Designing a minibinder against a Rheinheimera DUF5655 protein

The target was a DUF5655 domain-containing protein from Rheinheimera, possibly just one domain of it.

Target sequence: MTPQLWQCPQCQREFSRKNQRHACGAGNSDDVIRDRPQSVVEVYQAIADFVNHLGKVETIAKDRYVLFRSVRIFIDLSIMKDVVRVAIHVGRRINHPIFIKVVDDGKQFTHVAKIGSLDELKEIEALLKEAYDFSLT

Starting binder, 84 residues: QELSDKEFKRLMRKIAKRILKEIKPGISEKEMIRLIKRVIKEVLAENGFGEDAREIMEEAYHILLGFLAEDDFDLKELLELINQ

The two are predicted to dock like this:
């Protein structure tokens, strides 16, 4: 028997505590890409498609931010004017020139990349899966 | 009980501006992370989201982690994004 999760009736987000106070978005994810060039839209849609096929994933769209959550947030996006700024949370440091920063907060390593094309996205796809797998531990 | 998208945006703007005001040249990564966590807690508490704000703090924290840069906090890009 899996633990029962409370699902917010407004935004459909799931939490371990009933009536968990949260930033409730009943919003439309289309707003995050409004007025962005097609290159950014394509990258965002490819990331979202890839991540949503990894397993049971909650997509939390707020303003220009998109957070992907299993039982915890494992990837988040900031939809900039010309790139998607991707933060990928995993349990190890990875050395790759595509990352502009790797942050160790003692619990996870956050890898930050500015992704402006599908070719750049392919460089990090394996890490997107690793972040999802790490979030389940 | 809940934050609208507009309220979340307003809080993120307050958090970002306070972090920018308190950043000092030469701040270490550990000091930056502590500053981020403290400012999130302070701003949320000041705006009525005291002890039961864990999920909101987690969301804000992860967004802000994404704006750390090699040498500095890329807060200008964050503020630019927020003001849209």
């Amino acid at each position: 028997m899996t633990p029962q999760l409370w699902q917010c009736p407004q935004c459909q987000r799931e939490f371990s505590r009933k009536n968990q106070r949260h930033a409730c978005g009943a919003g439309n994810s289309d707003d995050v890409i409004r007025d962005r060039p097609q290159s950014v839209v394509e990258v965002y849609q490819a990331i979202a498609d890839f991540v949503n096929h990894l397993g049971k994933v909650e997509t939390i769209a707020k303003d220009r931010y998109v957070l992907f959550r299993s039982v915890r947030i494992f990837i988040d996006l900031s939809i900039m004017k010309d790139v998607v700024r991707v933060a990928i949370h995993v349990g190890r440091r990875i050395n790759h020139p595509i990352f502009i920063k790797v942050v160790d907060d003692g619990k996870q390593f956050t890898h930050v990349a500015k992704i402006g094309s599908l070719d750049e996205l392919k460089e990090i796809e394996a890490l997107l899966k690793e972040a999802y797998d790490f979030s389940l531990t | 009980q809940e934050l609208s998208d507009k309220e979340f945006k307003r809080l993120m703007r307050k958090i970002a501006k306070r972090i920018l005001k308190e950043i000092k040249p030469g701040i270490s990564e550990k000091e930056m992370i502590r500053l981020i966590k403290r400012v999130i807690k302070e701003v949320l508490a000041e705006n009525g989201f005291g002890e039961d704000a864990r999920e909101i703090m987690e969301e804000a924290y992860h967004i802000l982690l994404g704006f750390l840069a090699e040498d500095d906090f890329d807060l200008k890009e964050l503020l630019e994004l927020i003001n849209q």

The site spanned strands carrying target Y65, L67, S78, R85 and H89, bordered by loops rich in charged residues. Every structure and outcome here was a model's prediction, with nothing measured experimentally. Each variant was built on, and compared with, the best design so far, the incumbent.

1. E to S at loop position 70, with E to D at 80 and L to Q at 81 in helix 4, left predicted affinity about unchanged. Binder L81 had rested on target R64, Y65 and M80. Glutamine kept Y65 and hydrogen-bonded to it, perhaps offsetting the lost packing. Positions 70 and 80 contributed little either way.

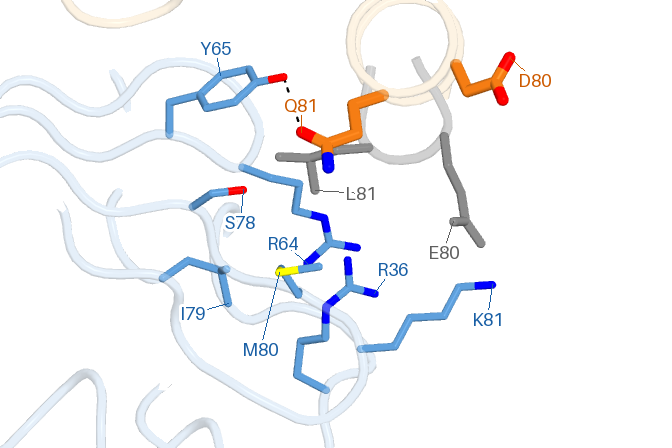
Edits L81Q and E80D near target R64, Y65 and M80, with old side chains gray, new ones orange and target residues blue. Only one of the repeated predictions is pictured each time, with dashes for its possible hydrogen bonds; the description keeps to bonds found in a majority of the models.

2. Y to Q at 61 and A to D at 69 in helix 3, plus Q to R at loop position 84, were strongly disfavored by the calculation. The aspartate formed salt bridges with target R85 and K101, but the pose shifted, and hydrogen bonds from binder Y61 to target D105 and binder Q84 to target R36 disappeared. The new charge pairs apparently could not compensate.

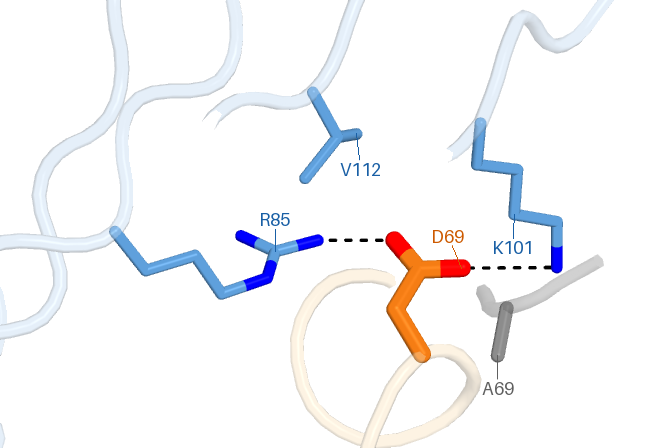
A69D beside target R85 and K101.

3. With F to L at 8 in helix 1, F to Q at 67 in helix 3 and E to A at 70, predicted affinity decreased. Leucine only grazed target A23 and K62, where the ring had packed. Glutamine traded packing on target S78, M80 and R85 for hydrogen bonds to Y65 and R85, while alanine settled against R85. Losing either aromatic ring may have been costly.

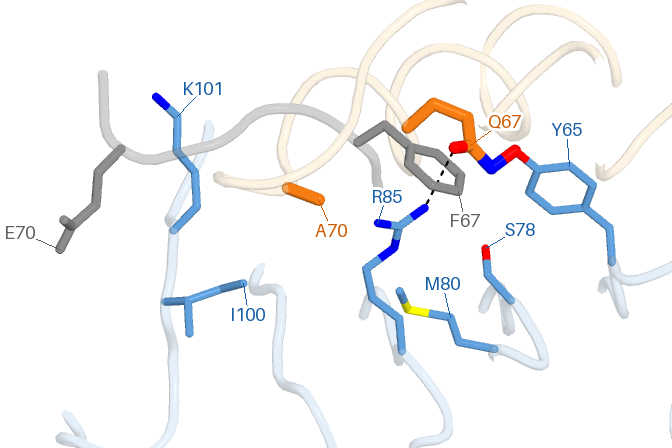
F67Q and E70A near target Y65, M80 and R85.

4. I to R at 63, in helix 3, was inferior by the score. Isoleucine had packed against target Y65 and L67. Arginine kept Y65, adding a backbone hydrogen bond, but lost L67, suggesting that a long, charged side chain suited this hydrophobic patch poorly.

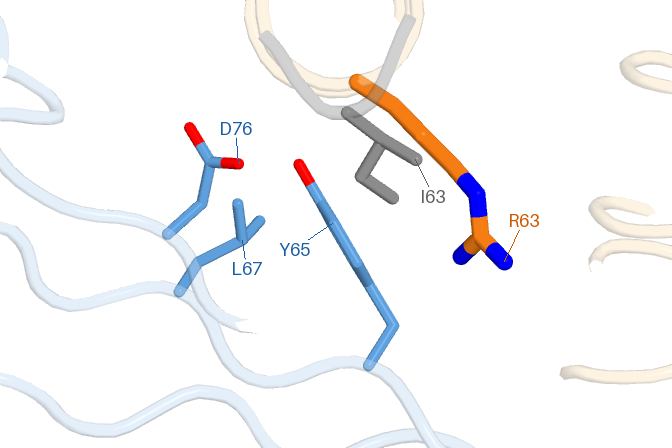
I63R with target Y65, L67 and D76.

5. Predicted affinity decreased sharply with I to Y at 63. Tyrosine also touched target Y65 without L67, and the salt bridge from binder E77 to target R85 vanished. Since an uncharged replacement fared badly too, isoleucine's compact shape probably mattered.

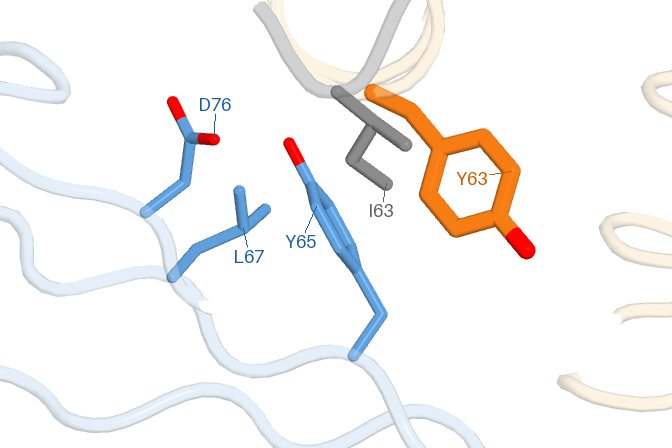
I63Y with target Y65, L67 and D76.

6. F to Y at 67 was favored by the calculation and became the incumbent. The ring still lay against target R85, and although packing on target M80 and S78 lapsed, a hydrogen bond to S78 appeared. Tyrosine plausibly suited this partly polar surface by offering a hydroxyl while keeping the ring that glutamine had lacked.

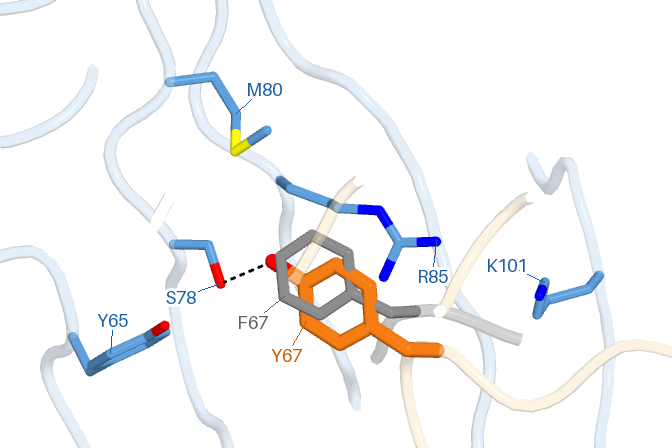
F67Y among target S78, M80 and R85.

7. D to E at 5 in helix 1, I to N at 33 in helix 2 and L to I at 81 made a variant far inferior by the score. Position 5 moved from target K62 to G25, and position 33 exchanged packing on target D105 for a hydrogen bond to the D104 backbone. Isoleucine at 81 left the patch around target Y65 and M80, perhaps because it branches nearer the backbone. No edit could be blamed individually.

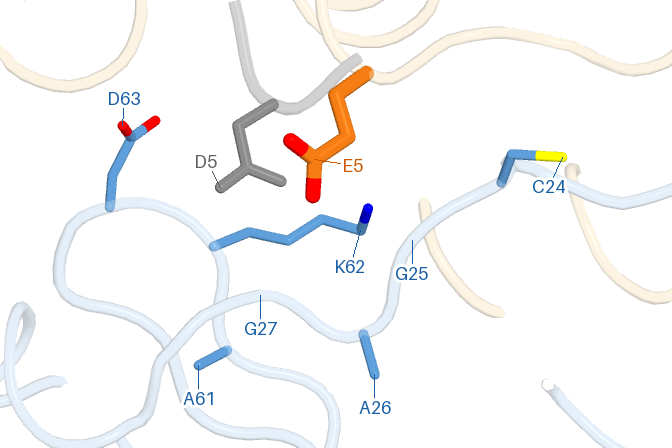
D5E near target G25, K62 and D63.

8. Combining I to L at 36 in helix 2, H to F at 62 in helix 3 and L to F at 81 made little difference to predicted affinity. Position 36 stayed off the interface. Phenylalanine at 62 preserved packing on target I73 and H89 but could not hydrogen-bond to target Q108, and binder F81 found no consistent partner. The contacts did not explain why these losses were tolerated.

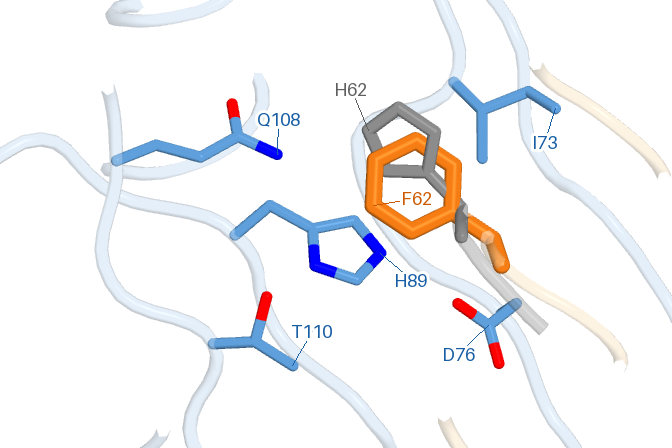
H62F beside target I73, H89 and Q108.

9. The calculation disfavored E to L at 55, in helix 3. Leucine kept the packing on target F15 and added Q20, but gave up the salt bridge to target R69. Charge pairing seemed more valuable here than extra hydrophobic surface.

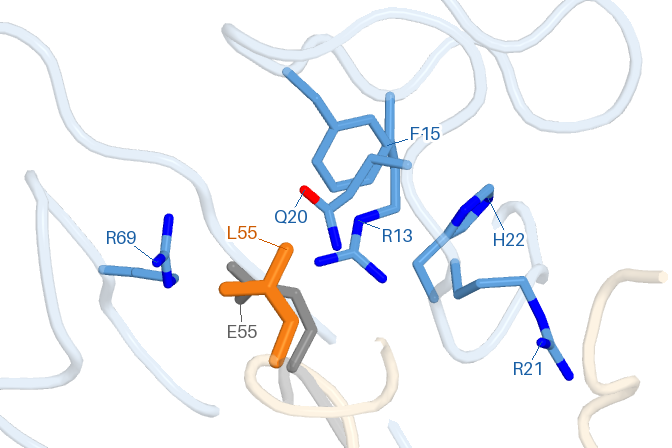
E55L near target F15, Q20 and R69.

10. I to K at 63 decreased predicted affinity. Like arginine and tyrosine, lysine retained target Y65 and lost target L67, reinforcing the inference that a compact hydrophobic residue fitted best.

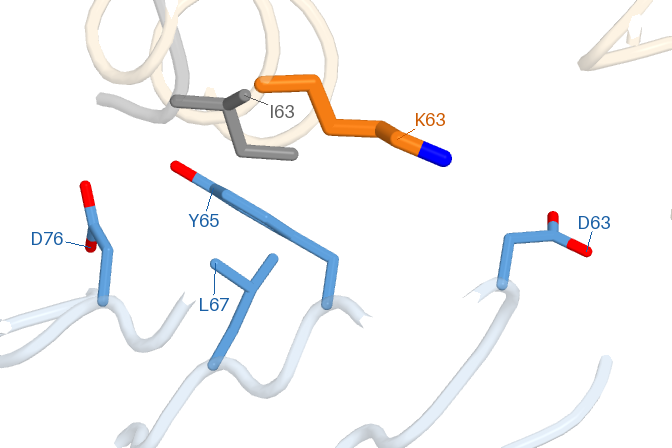
I63K with target Y65, L67 and D76.

11. E to W at 58, in helix 3, proved inferior by the score. Glutamate had only brushed target R72 and I73, and tryptophan merely brushed I73. The large ring gained no real packing, though these faint contacts did not clearly account for the decline.

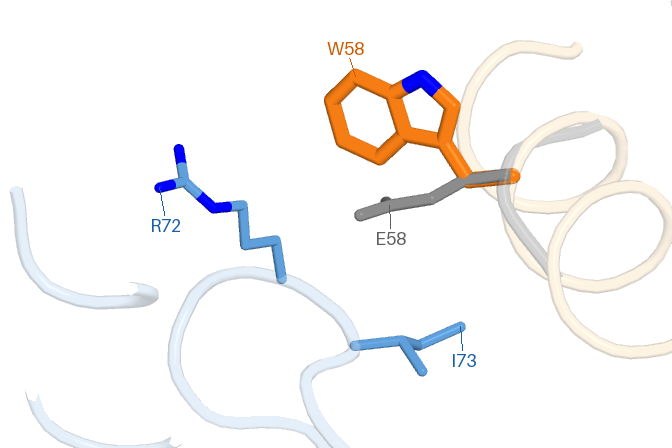
E58W next to target R72 and I73.

12. Q to Y at 84, the binder's last residue, was disfavored by the calculation. Glutamine had hydrogen-bonded to target R36 and leaned on target K81. Tyrosine lay against target D63 instead, which was apparently a poor substitute.

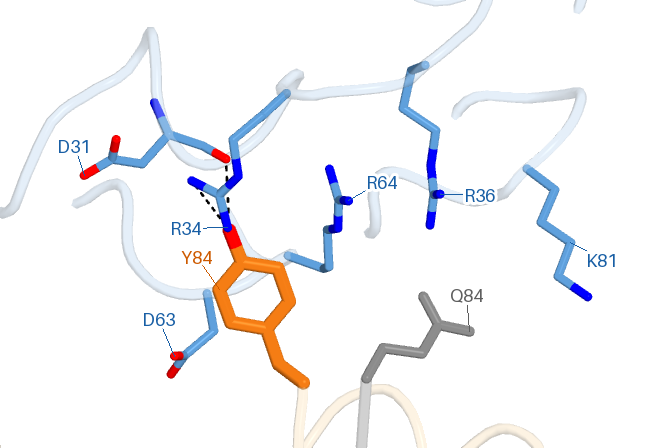
Q84Y near target R36, D63 and K81.

13. Predicted affinity decreased with L to Q at loop position 3, E to Q at 29 in helix 2 and G to H at 66 in helix 3. Histidine packed widely, including on target D76, R85 and A87, and hydrogen-bonded to D76. Binder Q29 gained a hydrogen bond to the target D104 backbone. Position 3, however, lost its packing on target A23 and its backbone pairing with H22 and C24. That loss, or crowding at 66, may have outweighed the gains.

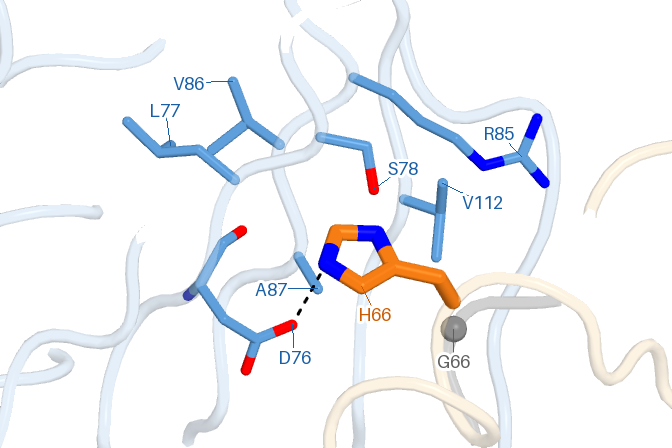
G66H among target D76, R85 and A87.

14. L to K at 78 in helix 4, L to T at 81 and Q to R at 84 together were inferior by the score. None of the new residues held a lasting contact, whereas the leucines had covered target Y65 and the glutamine had bonded to target R36. Polar side chains in place of the leucines probably loosened this end of the binder.

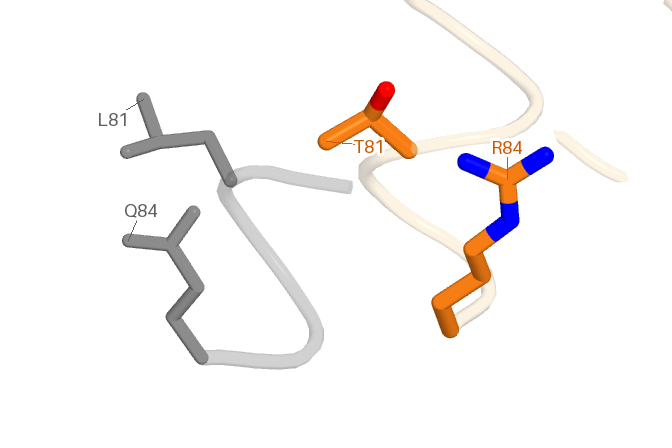
L81T and Q84R, with the old binder laid onto the new pose and no target residue close enough to draw.

15. A large decrease in predicted affinity followed Q to D at 1, F to L at 8 and E to V at 58. The terminal aspartate made a backbone hydrogen bond with target R21, and valine hardly reached target I73. Leucine again failed to reproduce the ring's packing on target A23 and K62, making it a suspect, although it was never tested alone.

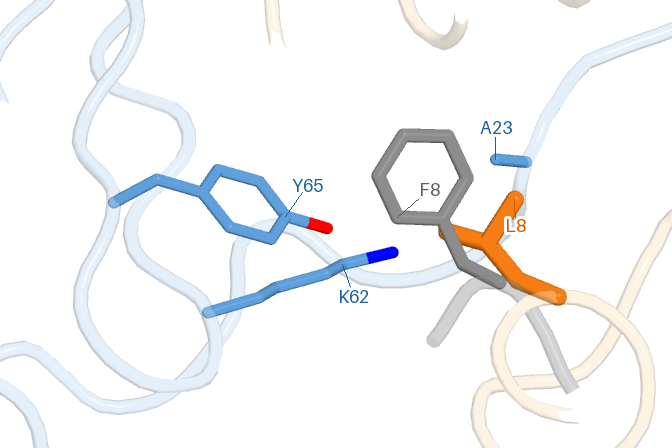
F8L near target A23, K62 and Y65.

16. With E to D at 58, E to M at 59 in helix 3 and L to F at 81, predicted affinity increased, and this variant became the incumbent. Position 58 remained marginal. Methionine gave up a salt bridge to target R13 and packed on hydrophobic target A23, I60 and L67. Binder F81 kept leucine's partners and added target I79. Better hydrophobic coverage was a plausible cause, but the edits came together, and F81 had made no lasting contact in variant 8.

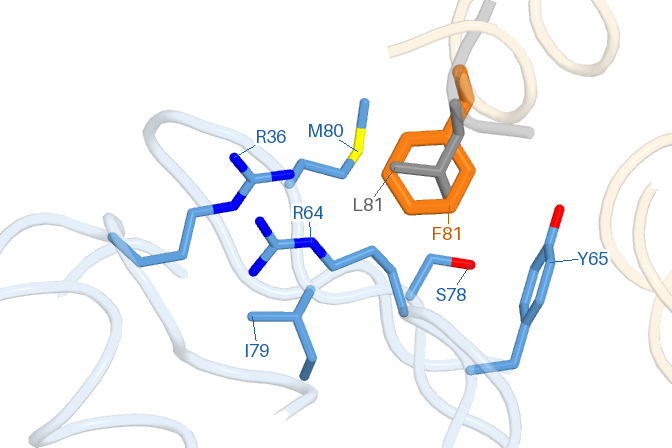
L81F against target R64, Y65, I79 and M80.

Variant 16 was the best overall, carrying F67Y, E58D, E59M and L81F. It was far superior to the start by the score, with a confidently modelled interface in which binder Y67 now hydrogen-bonded to target Y65 instead of S78.

Final sequence: QELSDKEFKRLMRKIAKRILKEIKPGISEKEMIRLIKRVIKEVLAENGFGEDAREIMDMAYHILLGYLAEDDFDLKELLEFINQ

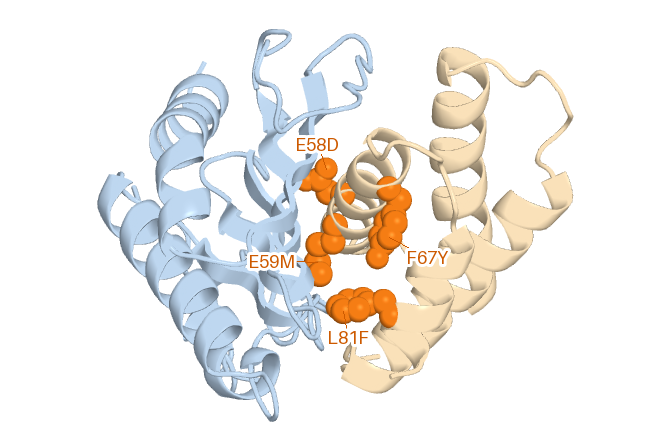
The final complex, with the target pale blue, the binder pale orange and side chains differing from the start as orange spheres.

For this target, the predictions favored hydrophobic cover around target Y65 and L67: a compact isoleucine at binder position 63 and, less certainly, phenylalanine at 8, methionine at 59 and leucine or phenylalanine at 81. Around that core they favored tyrosine at 67 against target R85, an acid at 55 for target R69 and glutamine at 84 for target R36. Binder Y61 and H62 also stayed in the interface, though phenylalanine at 62 was tolerated in one combination. The calculation disfavored basic residues or tyrosine at 63, leucine at 55, and large rings at 58 or 84. Variants that added salt bridges or packing while surrendering established contacts often fared worse.